The nanobody covers a surface of the DUF6894 domain-containing protein from Bradyrhizobium that is made of one face of a helix, the strands beside it and the neighbouring loops. No binding measurements enter this account, and every structure and outcome is a prediction.

The target sequence is: MRFFFNVQDRLRIEDEVGREFSLASEAVAFAKHLAADIRCLETAVRPTLAIEVVAETAERIHREPVFA

The starting nanobody is: QVQLVESGGGLVQAGGSLRLSCAASESISSFFAMGWFRQAPGPEREFVATILIGHDIPYYRNSVKGRFTISRDNAKNTVYLQMNNMKPEDTAVYYCAANSRTTRRYFFDPDYWGQGTQVTVSS

Predicted starting complex, target first:
Amino acid sequence: MRFFFNVQDRLRIEDEVGREFSLASEAVAFAKHLAADIRCLETAVRPTLAIEVVAETAERIHREPVFA
Amino acid sequence: QVQLVESGGGLVQAGGSLRLSCAASESISSFFAMGWFRQAPGPEREFVATILIGHDIPYYRNSVKGRFTISRDNAKNTVYLQMNNMKPEDTAVYYCAANSRTTRRYFFDPDYWGQGTQVTVSS
Repeated sequence: MRFFFNVQDRLRIEDEVGREFSLASEAVAFAKHLAADIRCLETAVRPTLAIEVVAETAERIHREPVFA
Repeated sequence: QVQLVESGGGLVQAGGSLRLSCAASESISSFFAMGWFRQAPGPEREFVATILIGHDIPYYRNSVKGRFTISRDNAKNTVYLQMNNMKPEDTAVYYCAANSRTTRRYFFDPDYWGQGTQVTVSS
């Protein structure tokens, strides 16, 4: 199944390509790794920044905050 | 230290296509993100497209979706912007931009900038 990794902050920026995973849990794990990589940036904290995981069916699977 | 050199700008008729190139002075695999911003007459430089290098995820400004495609060639240390079905409102100076993995910034707030290349779309 194809999952999309949208960037949410003040605006929503859509992933138009997506990536194939067998399980939704694999897509969530990918989003957590992506969020961790972004969080390692030392600039200002962005408390509304998140990665939104959306299935190709348009179902919103998960929202991973980049900052705790 | 890091140099980004844009090429491929110029004059194109509305509906036409143009391909921008950005060559980096070092391996693009060392960047977190690379992409394109543009500045038309007016106060602000606007986001156009970026690609997260390690994750291979492209992001686009809504007004260019379906018309512009960002891509890369790691062997040439180059990122491309293919611009199709161009409109007069696409007229701007286009800047290549990059985020270093070692100089930490938010990826929509780049560390490095090219000098810019003029793109003009005639009606």

Both chains are numbered sequentially, so nanobody positions do not follow an antibody numbering scheme. The target helix presents F30, L34, D37, I38 and L41, the strands supply F5, V7 and R19, and the loops include I13 to V17 and E42 to R46. All changes are in the nanobody. Each design is compared with the parent sequence, meaning the best one so far, which is replaced only when a design improves on it.

The first design is F32W, in CDR1, where the phenylalanine rests against target I38. The change is computed to be unfavorable. The complex can no longer be placed reliably, so the tryptophan's contacts are unknown, but an indole may be too bulky for this spot on the helix.

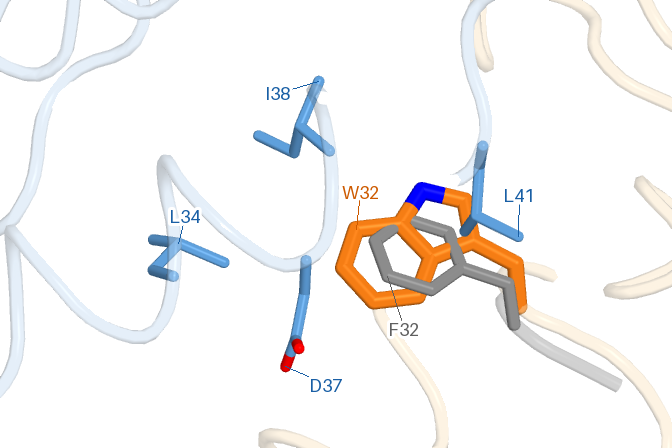
F32W near target L34, D37, I38 and L41, with the old side chain in gray, the new one in orange and target residues in blue. Only one of the repeated predictions is pictured each time, with dashes for its possible hydrogen bonds; the text counts only contacts that most of the models share.

F107W makes the same exchange in CDR3, at a ring that lies between target V7 and I38. Predicted affinity decreases, and the model settles on no dependable arrangement. Space between strand and helix is plausibly limited.

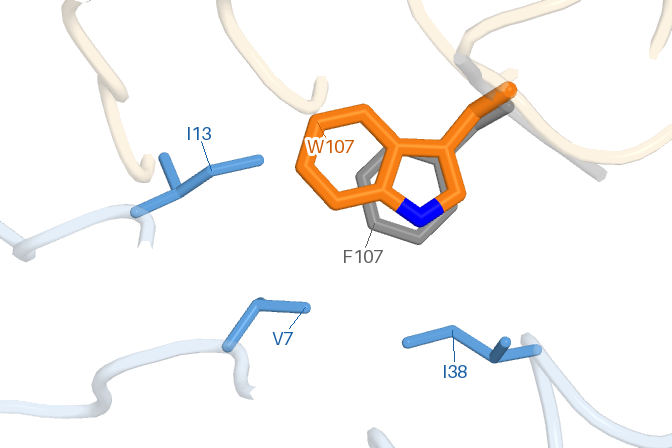
F107W with target V7, I13 and I38.

H55S/R104K changes two loops at once. In CDR2, H55 lies against target F30, L34 and D37, hydrogen bonds to D37 and uses its backbone to bond to R19. In CDR3, R104 only grazes target C40 to T43. The design is strongly disfavored by the calculation and yields no trustworthy complex. The histidine has more contacts to lose, though this pair alone cannot assign the blame.

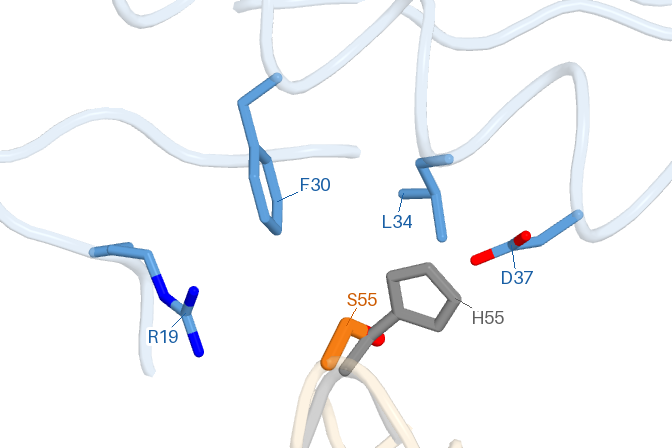
H55S with target R19, F30, L34 and D37.

Next is Y106N/F107I, which replaces the CDR3 tyrosine lying on target R46 and L49 and the phenylalanine between V7 and I38. The modelled interface deteriorates. The nanobody's placement is uncertain, and the loss of either ring, or both, could be responsible.

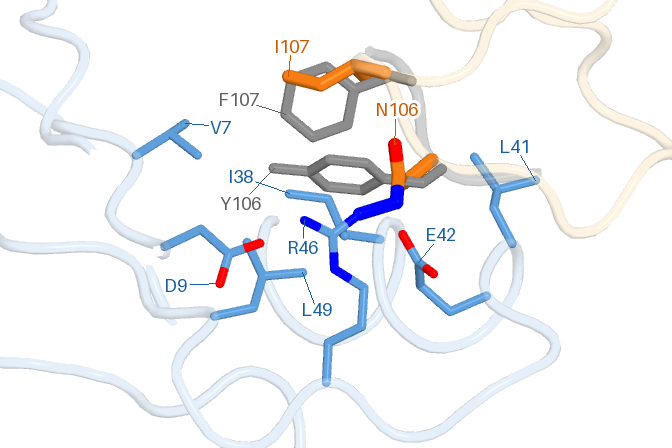
Y106N/F107I with target residues including V7, I38, R46 and L49.

H55S is then made alone, removing the ring that meets target F30, L34 and D37. Predicted affinity decreases sharply, again without a reliable model, so the serine is enough to account for the earlier result with R104K. It can hydrogen bond, but is probably too small to cover this part of the helix.

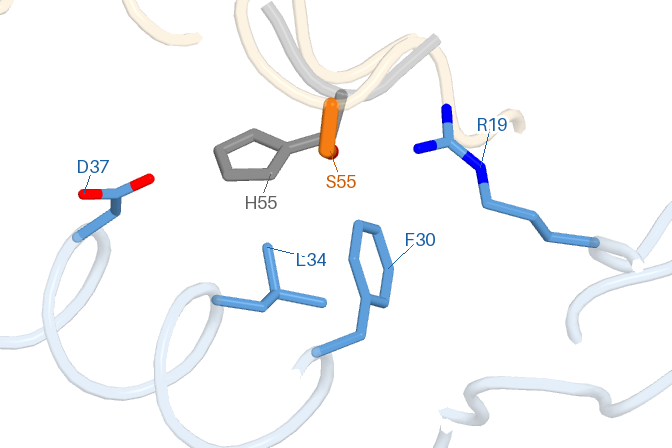
H55S with target R19, F30, L34 and D37.

Y106S shortens the side chain that leans on target R46 and L49. In this parent sequence the change is computed to be unfavorable. No convincing complex emerges to show what the serine does, although the starting interface may depend on the area the tyrosine covers.

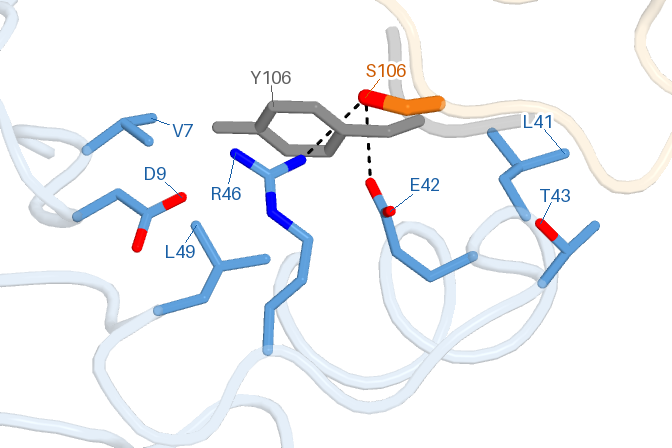
Y106S with target residues including E42, R46 and L49.

H55R/Y106F puts a long cation in place of the histidine bonded to target D37 and takes the hydroxyl off the ring beside R46 and L49. The calculation disfavors the pair and leaves the docking unresolved. Arginine might be expected to suit an aspartate, but it could fit the adjoining hydrophobic surface poorly, and its effect cannot be separated from that of Y106F.

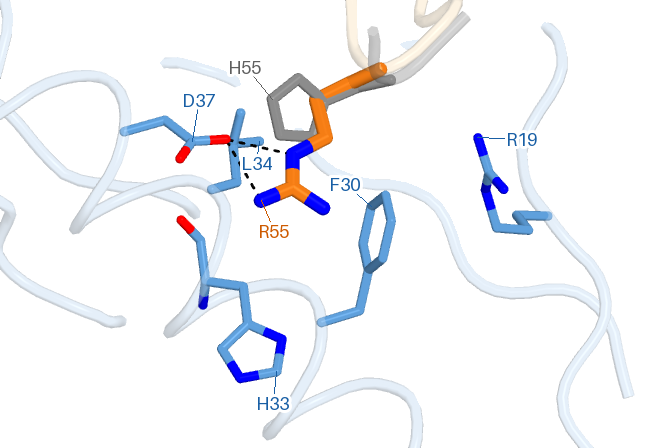
H55R with target R19, F30, H33, L34 and D37.

H55Y offers a different ring to the same target F30, L34 and D37. The modelled interface improves, and this design becomes the parent sequence. The tyrosine keeps those contacts and the hydrogen bonds to D37 and R19, and adds one to the backbone of target H33. Elsewhere, nanobody R104 gains a backbone hydrogen bond to target T43. The likely advantage is a ring that still covers the hydrophobic patch while carrying its polar group farther out.

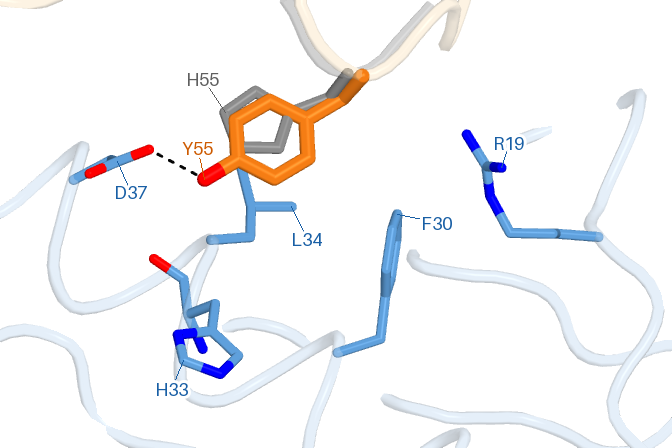
H55Y with target R19, F30, H33, L34 and D37.

F32Y/L52M adds a hydroxyl to the CDR1 ring, which now touches target I38 and L41, and replaces a CDR2 leucine that just brushes L34. Predicted affinity decreases steeply, and no reliable binding geometry is found. A hydroxyl among these aliphatic side chains could be costly, but the methionine may also contribute.

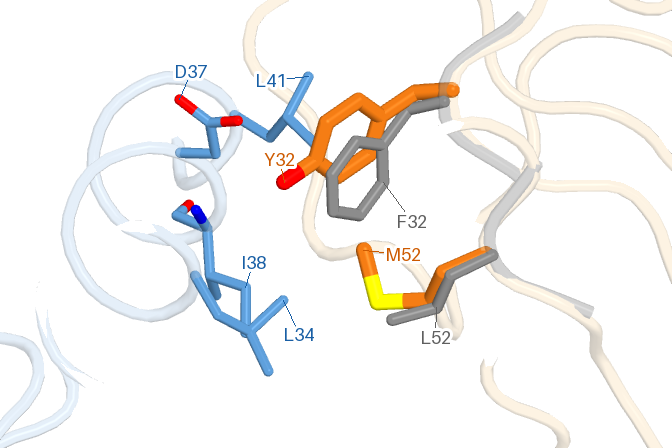
F32Y/L52M with target L34, D37, I38 and L41.

F32Y/F107L alters both phenylalanines around target I38, the first also touching L41 and the second V7. The design is computed to be strongly unfavorable, with no credible complex to inspect. F32Y is shared with the previous design, which makes it a suspect, though it is never tested alone.

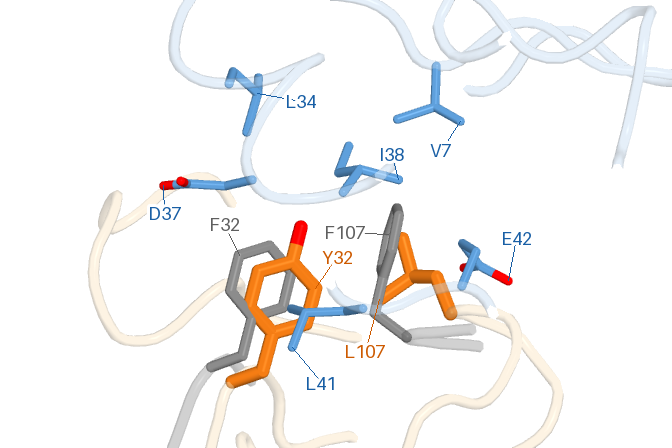
F32Y/F107L with target residues including V7, I38 and L41.

In P58I/N99H, the CDR2 proline sits against target V17, while the CDR3 asparagine has no persistent target contact. The calculation favors this design, and it becomes the parent sequence. I58 stays on V17 and forms a main-chain hydrogen bond with target E16, perhaps because replacing proline frees an amide NH. H99 reaches target L41, and nanobody I57 picks up target F5. In exchange, F32 loses target I38 and R104 loses its bond to T43. Either change could supply the gain.

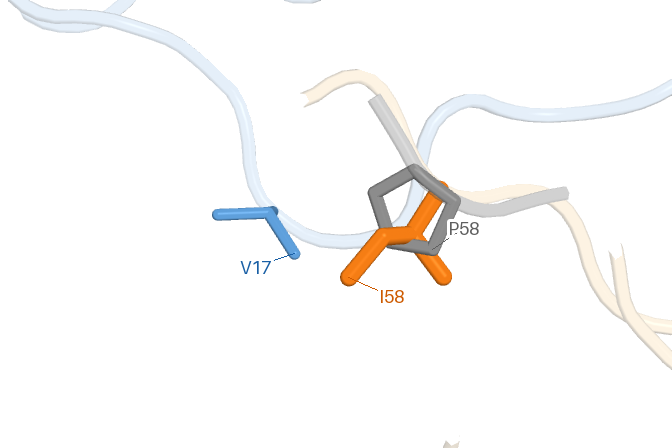
P58I beside target V17.

Y59F/R104K alters two hydrogen-bonding side chains. Y59 in CDR2 bonds to the backbone of target F5 while lying against V7, I13, E14 and D15, and R104 now bonds to the backbone of target C40. Predicted affinity decreases. F59 keeps the ring contacts but lacks the bond to F5, and K104 only skims C40, L41 and T43. Either lost bond could explain the decline.

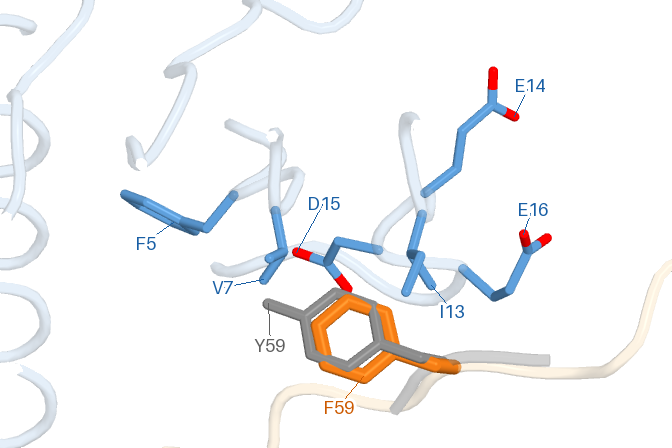
Y59F with target F5, V7 and I13 to E16.

R105P/F108Y changes a CDR3 arginine whose main chain bonds to that of target L41, along with the phenylalanine on target I13. The modelled interface deteriorates markedly. P105 touches L41 without the hydrogen bond, Y108 remains on I13, and nanobody H99 loses L41. Proline has no amide hydrogen and restricts the loop, making it the likelier cause, although the added hydroxyl is not cleared.

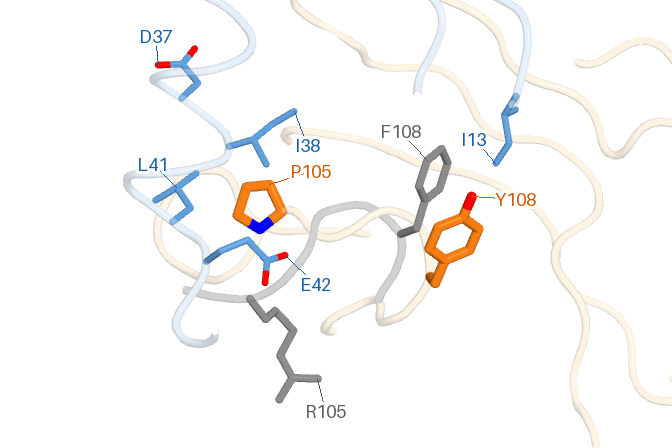
R105P/F108Y with target residues including I13 and L41, the old nanobody laid onto the new pose.

I58L/Y59F swaps the isoleucine at target E16 and V17 for its isomer and removes the hydroxyl from the tyrosine bonded to target F5. The design is disfavored by the calculation. L58 reproduces the isoleucine's contacts, and F59 again keeps its packing but loses the hydrogen bond. That shared loss in both Y59F designs suggests the hydroxyl matters, without isolating it.

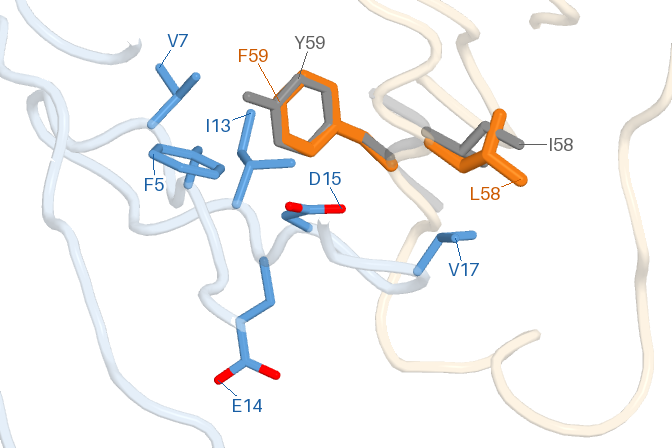
I58L/Y59F with target residues including F5, V7, I13 and V17.

I57L/F108I replaces the CDR2 isoleucine that meets target F5, D15 and F30, and the CDR3 ring on target I13. Predicted affinity is essentially unchanged, so the parent sequence stays. L57 trades D15 for R19, I108 makes only glancing contact with I13, and F107 gains a backbone hydrogen bond to target E42. Nanobody I58 loses its bond to target E16, Y60 loses its contact there, and framework K65 loses its salt bridge to target E14. The contacts do not explain why so many losses cost so little.

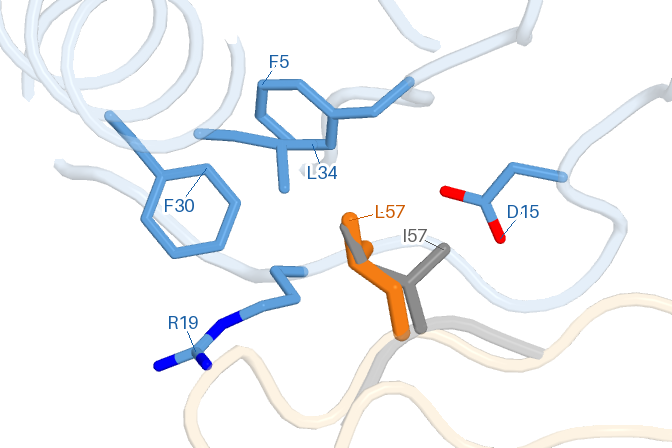
I57L with target F5, D15, R19, F30 and L34.

R104E/Y106M reverses the charge of the residue bonded to the backbone of target C40 and replaces the tyrosine now resting on target E42 and R46. This is computed to be highly unfavorable. E104 touches T43 but loses the bond to C40, and M106 retains only R46. F32 regains target I38 and F107 bonds through its backbone to E42, evidently without compensating. Glutamate cannot donate to a backbone carbonyl as arginine can, and may be repelled by target E42, but the methionine's share is unknown.

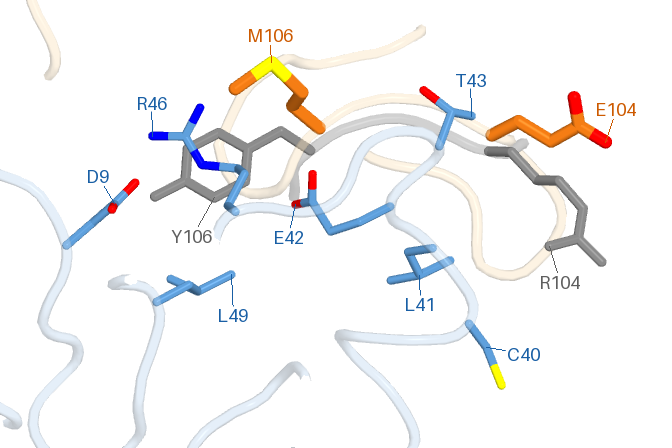
R104E/Y106M with target residues including C40, E42, T43 and R46.

T103I/Y106S changes a CDR3 threonine that lightly touches target L41, together with the tyrosine on E42 and R46. Predicted affinity increases, and the design becomes the parent sequence. S106 hydrogen bonds to R46, while I103 has no lasting target contact. Nanobody F32 now lies against target D37 and I38, and L52 against L34, suggesting a closer seating on the helix. Since Y106S alone was unfavorable in the starting sequence, its effect may depend on I103 or on the changes adopted since, and neither member of the pair can take sole credit.

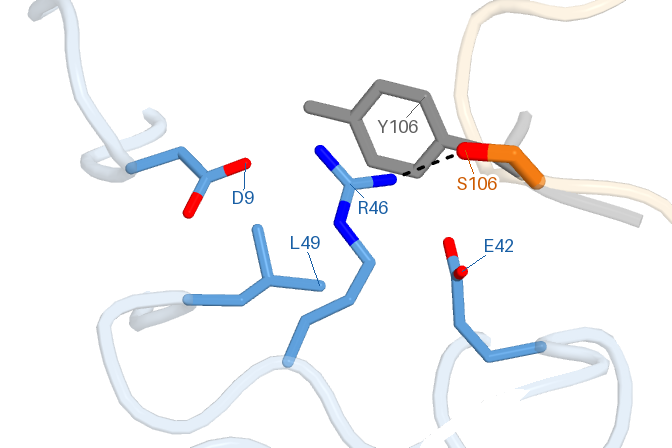
Y106S with target D9, E42, R46 and L49.

Y55I puts a branched aliphatic side chain in place of the tyrosine, which by now covers target F30, H33, L34 and D37, hydrogen bonds to H33 and D37, and holds R19 through its backbone. The calculation strongly disfavors it and cannot place the nanobody with confidence. Taken with the serine, arginine and histidine results, this suggests that the site prefers a flat ring bearing a polar group, with hydrophobicity alone being insufficient.

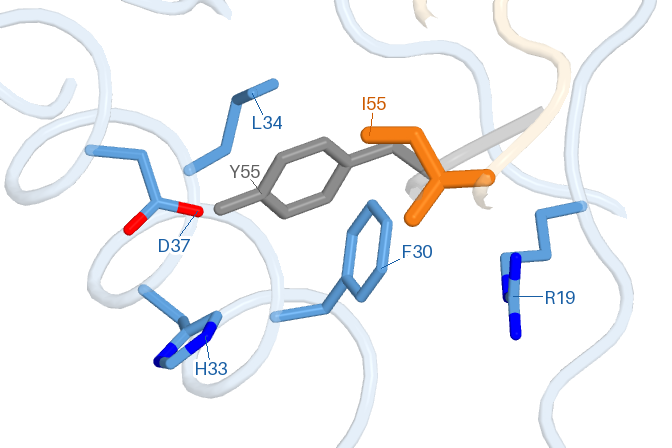
Y55I with target R19, F30, H33, L34 and D37.

A33G/R101K removes a CDR1 methyl group with no regular target contact and changes the CDR3 arginine that forms a salt bridge with target D37. The modelled interface deteriorates substantially. G33 also stays clear of the target, while K101 loses the salt bridge and merely brushes L41. F32 loses target D37 and L52 loses L34, although Y55 gains a bond to the backbone of target H33. Lysine may lack the reach and geometry of the guanidinium group, and glycine may loosen CDR1.

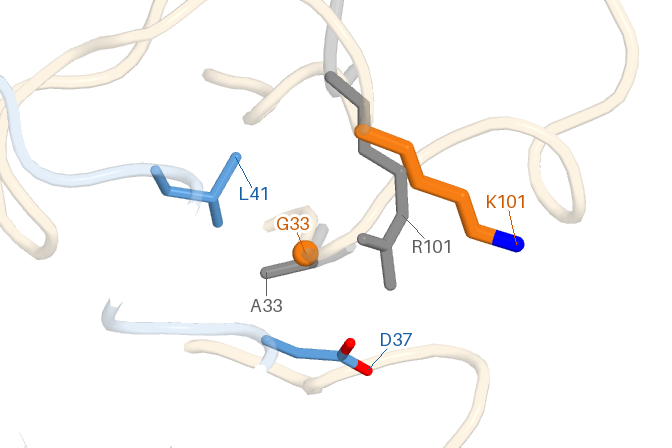
A33G/R101K with target D37 and L41.

The best design overall is therefore H55Y/P58I/N99H/T103I/Y106S. Its predicted affinity is far higher than that of the starting nanobody, with moderate confidence in the modelled interface.

Its sequence is: QVQLVESGGGLVQAGGSLRLSCAASESISSFFAMGWFRQAPGPEREFVATILIGYDIIYYRNSVKGRFTISRDNAKNTVYLQMNNMKPEDTAVYYCAAHSRTIRRSFFDPDYWGQGTQVTVSS

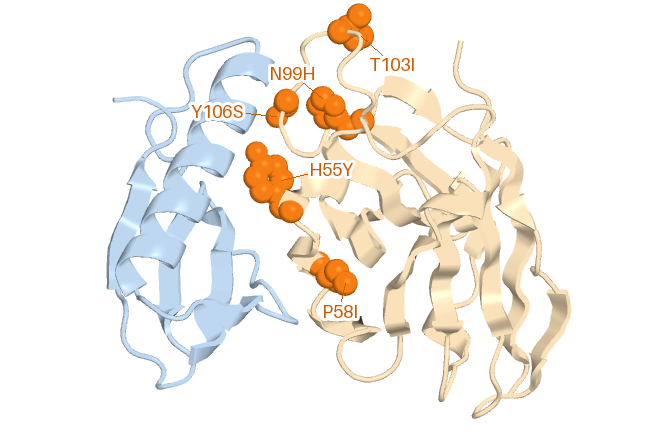
The whole final complex, with the target in pale blue, the nanobody in pale orange and side chains that differ from the start as orange spheres.

On the target helix, the predictions favor aromatic cover with well-placed polar groups. The clearest case is nanobody position 55, where tyrosine spans target F30 and L34 and bonds to H33 and D37, while serine and isoleucine fare far worse than the rings they replace. Phenylalanine is preferred to tryptophan at 32 and 107, on either side of target I38, and the designs with tyrosine at 32 or an aliphatic residue at 107 are also disfavored.

Along the target's strands and the I13 to V17 loop, the favored arrangement has a hydrophobic residue at nanobody position 57, isoleucine at 58 with its main chain bonded to target E16, and tyrosine at 59 bonded to F5. Nanobody K65 pairs with target E14 and E16, and positions 57 and 108 appear to tolerate a joint aliphatic swap.

Around the end of the helix, the predictions favor nanobody R101 for target D37, R104 for the backbone of C40, and a main chain at 105 free to bond with L41. H99 on target L41 and S106 at R46 belong to the best combination, the serine only in a context that includes I103. Designs with lysine at 101 or 104, glutamate at 104, proline at 105 or phenylalanine at 59 all lose a hydrogen bond or salt bridge where a complex can be modelled. These substitutions are best avoided on the computed evidence, bearing in mind that each was tested only alongside another change.